Client: The target is an HNH endonuclease: MANQITKHRKAAFDRQNGRCCYCGFLMWQDAAEPFAKSHRISVAQARPFQCTAEHLKARQDGGSDGPRNIAAACIRCNRTRHKGKKTPEPMQYQELVQKRLDRGGWVSLPAKTTLKRSNPPDLARLFEL

The starting minibinder is: DEIEEFTEEEIKDELMFFVWLLWEAIEGLSEDSEDLQKEVNEFFEKMSVEEAKKYILSLAKYYEKNKKLSPEGKEIIEQVYKFLEKVQ

Predicted structure:
Amino acid sequence: MANQITKHRKAAFDRQNGRCCYCGFLMWQDAAEPFAKSHRISVAQARPFQCTAEHLKARQDGGSDGPRNIAAACIRCNRTRHKGKKTPEPMQYQELVQKRLDRGGWVSLPAKTTLKRSNPPDLARLFEL
Amino acid sequence: DEIEEFTEEEIKDELMFFVWLLWEAIEGLSEDSEDLQKEVNEFFEKMSVEEAKKYILSLAKYYEKNKKLSPEGKEIIEQVYKFLEKVQ
């Protein structure tokens, strides 16, 4: 099961061009240090961008570990989405994250960073939502 | 709109994530237990925003006084203090 989830996370990561399905920032999979160096940020600043397996339907709600239900999301987005008993719908959550980013929250990055948000993936198309 | 003041829900979300960052960087805890994640989330859900601010300030001060801090841990604590001042 864990190997299956990791396999599906990696496949989602590739389909999403290495970007979080919610915030649209690039993520790292194996080590924060090379990512931090490449993007002119500290390791502390890189921690939120760790790639995680994102159950689109939460496991607590009966979501499967299958590839249609596993996207790639950074740990910042993943942890906050699954914080309560009721998990927001993926597309609504994507909009929330983008609004929080537009308001200057969610992440804190130095001016010198090359790490930039891109438009987040089209979840409806990629995962048939 | 552009930059507006954070709502209480936004503040609590940021504070909860700072706790996870502190735990990973200073305690060396892995993020992998769903049961632990749920317990922490439920703990924070019960707090008012003011209680959460006081909690994380106390935690940051406790770590600063009582733990050997890596450069990463020190930076996260500074981020906590800056955020708390911003949303004071």

Consultant: All structures and binding outcomes here are computed predictions, not assay measurements.

Client: Could the binder edits F6Y, E31I and N41D boost affinity?

Consultant: No, predicted binding falls sharply. N41 hydrogen-bonds to the backbone of target H82 and K83, whereas D41 forms a salt bridge with target R79. I31 loses the bridge E31 makes to that arginine, Y6 only grazes target G105, and the binder shifts. No single edit can be blamed, and the start remains the incumbent.

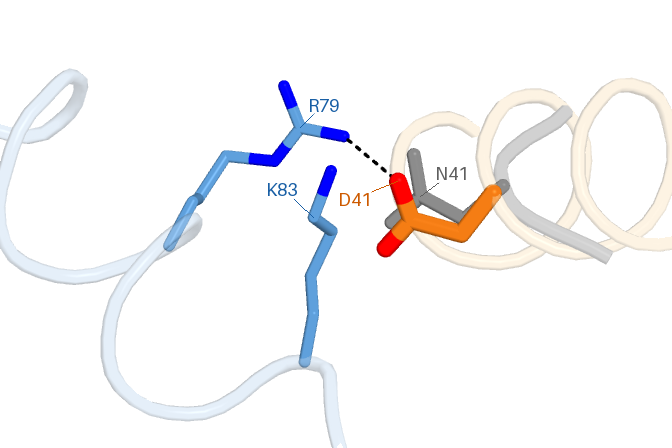
N41D near target R79 and K83, with the old binder overlaid on the new pose: old side chain gray, new orange, target residues blue. These views use one predicted model apiece and draw its polar contacts as dashes; some don't hold up in repeat predictions, and the text doesn't count them.

Client: Is D32Q positive, negative or null for affinity?

Consultant: Positive, the predictions say, and this variant becomes the incumbent. Neither side chain at this loop position holds on to the target, and binder N41 loses its hydrogen bond to target H82, so the contacts don't explain the gain.

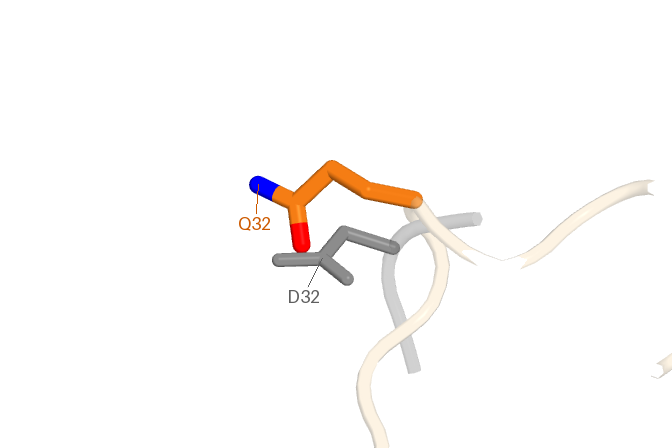
D32Q, with no target residue close enough to draw.

Client: Could K86I give the binder a tighter hold?

Consultant: No, a far looser hold is expected. K86, in binder helix 4, only brushes target G104, yet with isoleucine the binder has no reliable placement. So faint a contact doesn't account for that.

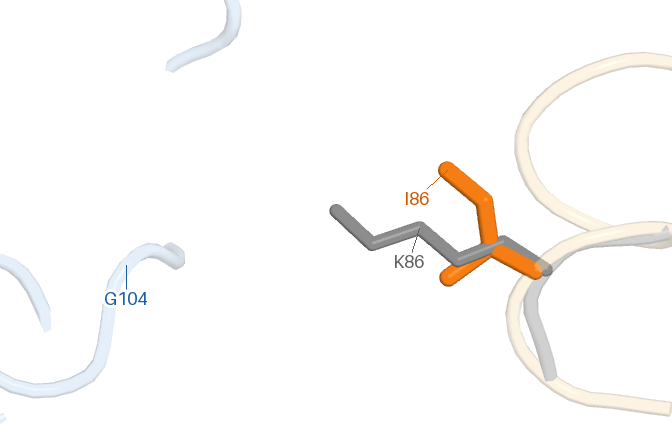
K86I near target G104, overlaid on the incumbent's pose.

Client: Could E14Q, M16I and F17Y boost binding?

Consultant: No, modelled binding drops steeply. In helix 1, neutral Q14 keeps only a hydrogen bond to target R76, where E14 has a salt bridge plus a hydrogen bond to the backbone of target W106. I16 loses target K83, Y17 loses target I75 and R79, and the pose moves. Both charge pairing and packing may matter.

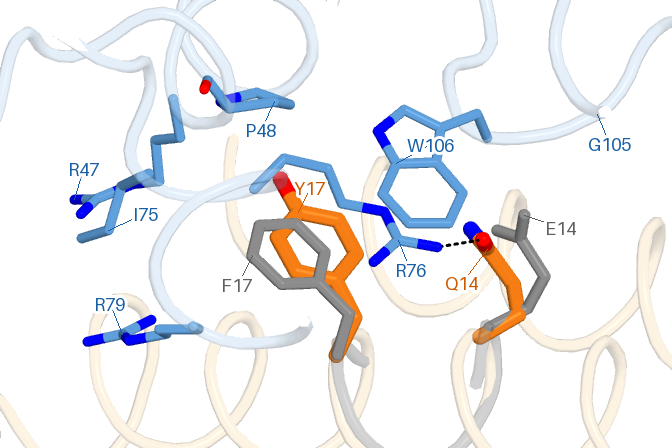
F17Y and E14Q among target R47, P48, I75, R76, R79, G105 and W106.

Client: How would you rate K86L for affinity?

Consultant: Strongly negative, by prediction. Leucine replaces the lysine that skims target G104, and no dependable complex emerges. A hydrophobic side chain of a different shape doesn't rescue this position.

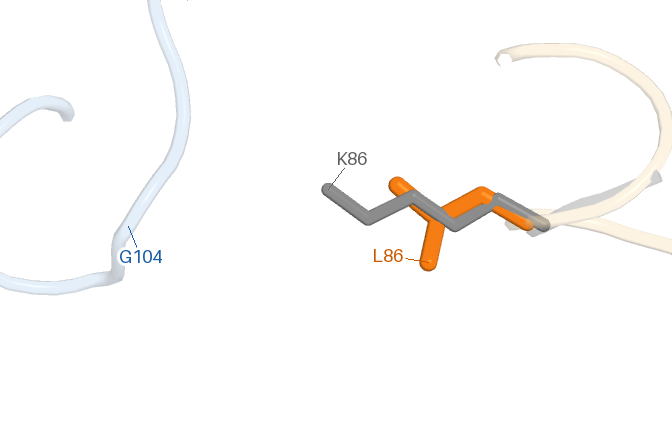
K86L near target G104, overlaid on the incumbent's pose.

Client: Could E2L, Q37Y and I76Q tighten the hold?

Consultant: Yes, a tighter hold is predicted, and all three carry forward. In helix 2, Q37 hardly reaches target R79, while Y37 lies against target R79 and K83, whose long side chains suit an aromatic ring. In helix 4, I76 grazes target A44, while Q76 rests against it and hydrogen-bonds to its backbone. L2, like E2, makes no lasting contact. The ring and the amide are plausible contributors, though neither is introduced alone.

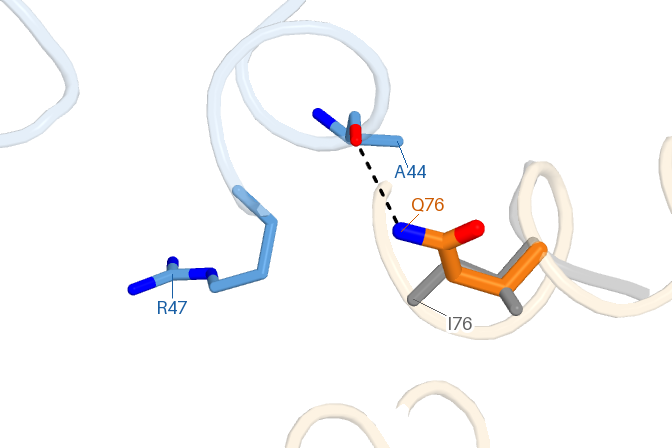
I76Q beside target A44 and R47.

Client: Could K86T boost affinity?

Consultant: No, computed binding is much weaker. T86 loses the light touch on target G104, and the binder shifts, taking its F17 off target I75 and R79 and its W20 off target I75. All three replacements remove a positive charge, so the lysine may support the fold or pose indirectly.

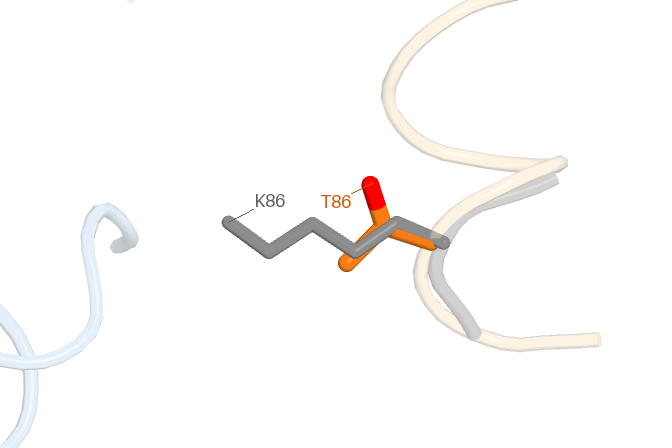
K86T, with the old binder overlaid on the new pose and no target residue nearby.

Client: Rate E72K as positive, negative or null.

Consultant: Negative for predicted affinity, by a wide margin. E72, in helix 4, sits against target A44 and forms a salt bridge with target R47. With lysine, no convincing pose appears, plausibly because repulsion replaces attraction.

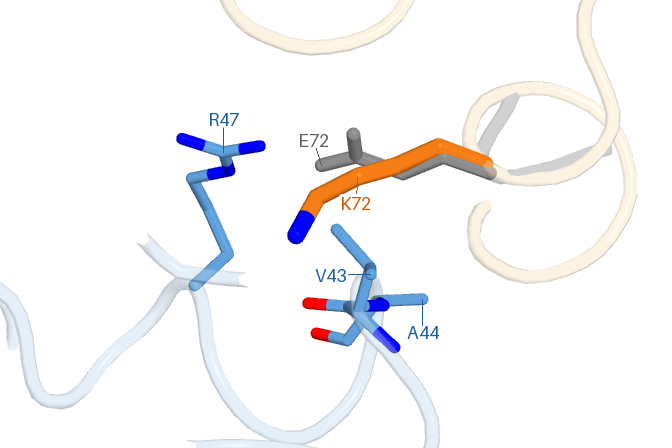
E72K near target V43, A44 and R47, overlaid on the incumbent's pose.

Client: Could Q76E give a firmer grip?

Consultant: No, the modelled grip is far looser. E76 still leans on target A44 but loses the backbone hydrogen bond. Glutamine's amide can donate to a backbone carbonyl, whereas the similarly sized glutamate cannot, which likely explains the drop.

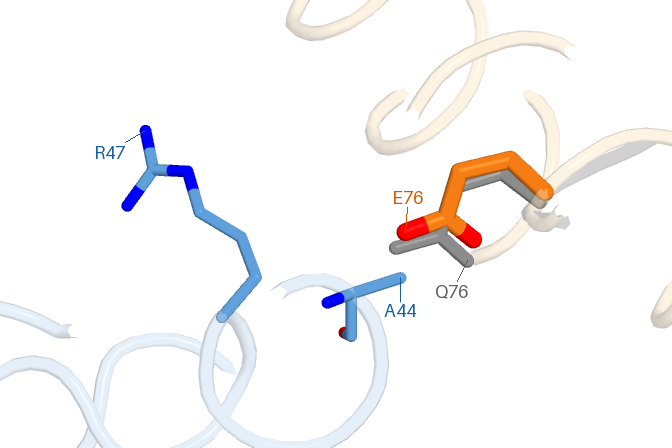
Q76E beside target A44 and R47.

Client: Could W20E boost binding?

Consultant: No, it is predicted to reduce binding. W20, in helix 1, spans target R47, I75 and R79. E20 keeps only the last, adding a salt bridge, and binder E24 bridges to the same arginine. The new charge pairs apparently can't replace the broad ring's packing.

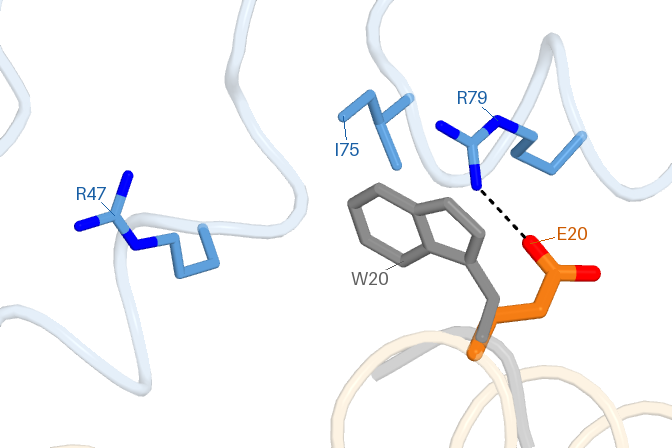
W20E beside target R47, I75 and R79.

Client: Is E31Y positive, negative or null?

Consultant: Heavily negative for expected affinity. Loop residue E31 only skims target R79 in the incumbent, yet tyrosine leaves the binder's placement uncertain. Losing an acid near a basic surface may matter, but the contacts don't settle it.

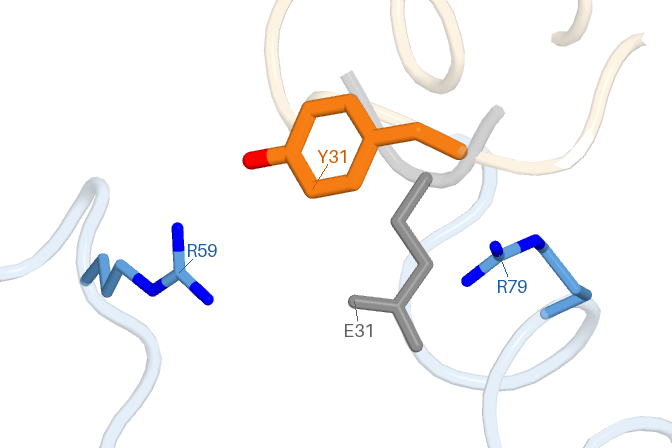
E31Y near target R59 and R79, overlaid on the incumbent's pose.

Client: Could E4Y, E42Y and E72W tighten the hold?

Consultant: No, the computed hold is looser. The glutamates form salt bridges with target R103, K85 and R47, respectively, and all are lost. Y4 and W72 still lie against their arginines, while Y42 has no stable partner. Together, the rings seem a poor trade for the charges.

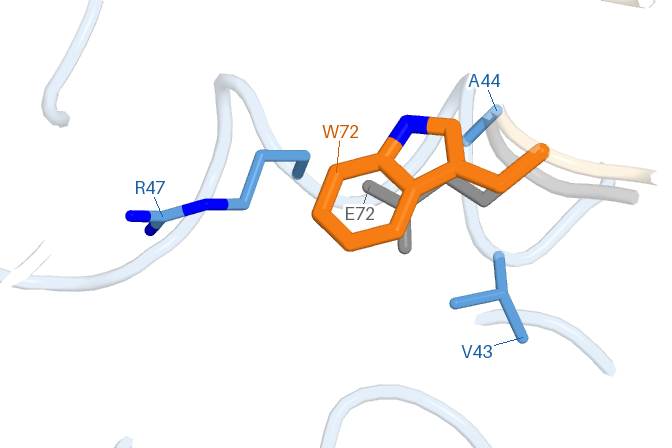
E72W beside target V43, A44 and R47.

Client: Could L2W, F17Y and E24D raise affinity?

Consultant: No, predicted affinity falls greatly, with no trustworthy pose. In the incumbent, L2 has no lasting contact, E24 brushes target R47, and F17 nestles among target P48, I75, R76 and R79. An added hydroxyl may fit badly there, but F17Y is not isolated.

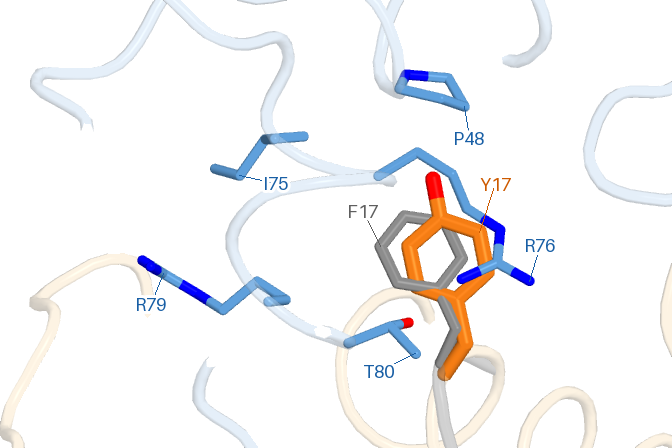
F17Y among target P48, I75, R76, R79 and T80, overlaid on the incumbent's pose.

Client: How does S33D rate for affinity?

Consultant: Positive, as modelled, making this variant the incumbent. Neither serine nor aspartate in this loop steadily touches the target, so contacts offer no explanation. Extra negative charge might attract the basic site from a distance.

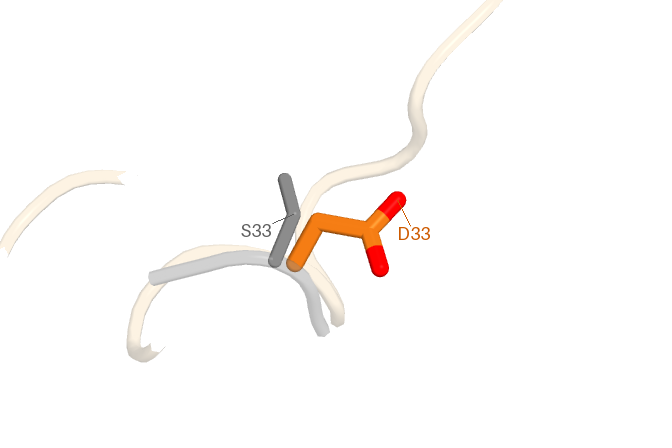
S33D, with no target residue close enough to draw.

Client: Could E10Q, N41E and E72Y give a tighter hold?

Consultant: No, a much looser one is predicted, without a settled pose. The variant neutralizes E10, which pairs with target R100 and R103, and E72, which pairs with target R47. It also removes the N41 amide that bonds to the backbone of target K83. Any of these could contribute.

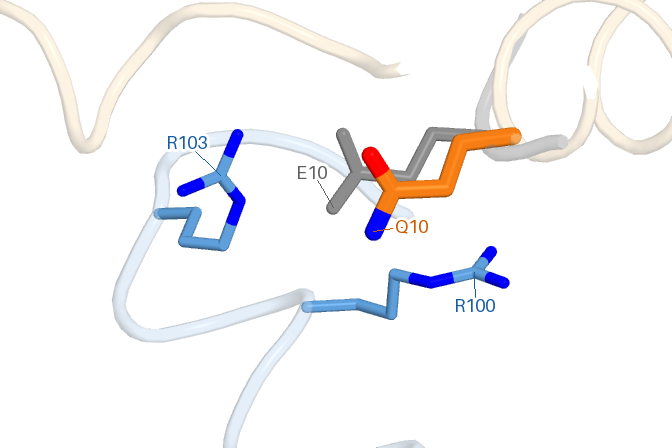
E10Q near target R100 and R103, overlaid on the incumbent's pose.

Client: Could E14P, Y37F and E72K boost binding?

Consultant: No, expected binding is far weaker, and the complex is ill defined. Proline removes the acid facing target R76 and may distort helix 1. F37 drops the hydroxyl from the ring beside target R79 and K83. E72K is very damaging alone, so the other two can't be judged.

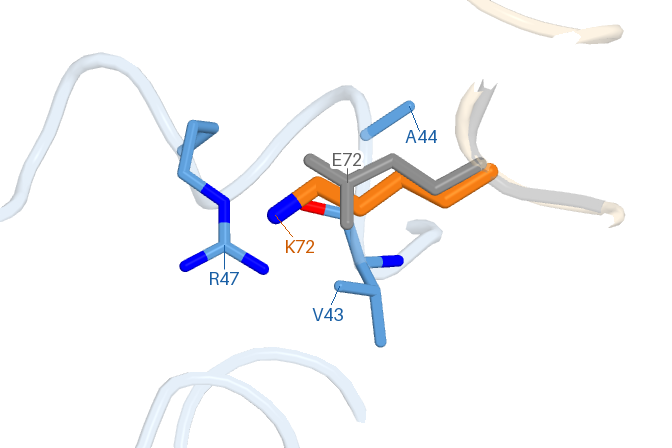
E72K near target V43, A44 and R47, overlaid on the incumbent's pose.

Client: Which design is best overall?

Consultant: The one carrying E2L, D32Q, S33D, Q37Y and I76Q, predicted to be far better than the start, with a confidently modelled interface: DLIEEFTEEEIKDELMFFVWLLWEAIEGLSEQDEDLYKEVNEFFEKMSVEEAKKYILSLAKYYEKNKKLSPEGKEQIEQVYKFLEKVQ

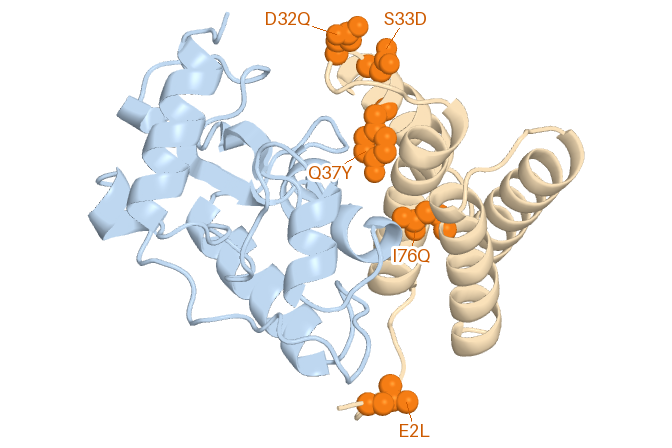
The final complex, target pale blue and binder pale orange, with side chains that differ from the start as orange spheres.

Client: What does this target want from a binder?

Consultant: The predictions favor acids around an aromatic center, matching a site rich in arginine and lysine. Binder E10 pairs with target R100 and R103, binder D13 with target K83 and R100, binder E14 with target R76, and binder E72 with target R47. The binder's F17 and W20 cover target I75 and nearby arginines, and its Y37 lies along target R79 and K83. Amides at binder N41 and Q76 reach the target's backbone, with the clearest evidence for Q76.

They disfavor reversing the charge of binder E72, turning its W20 or Q76 into glutamate, or removing several salt bridges at once. They also favor keeping binder K86 and E31 and adopting Q32 and D33, although direct contacts explain little at those positions.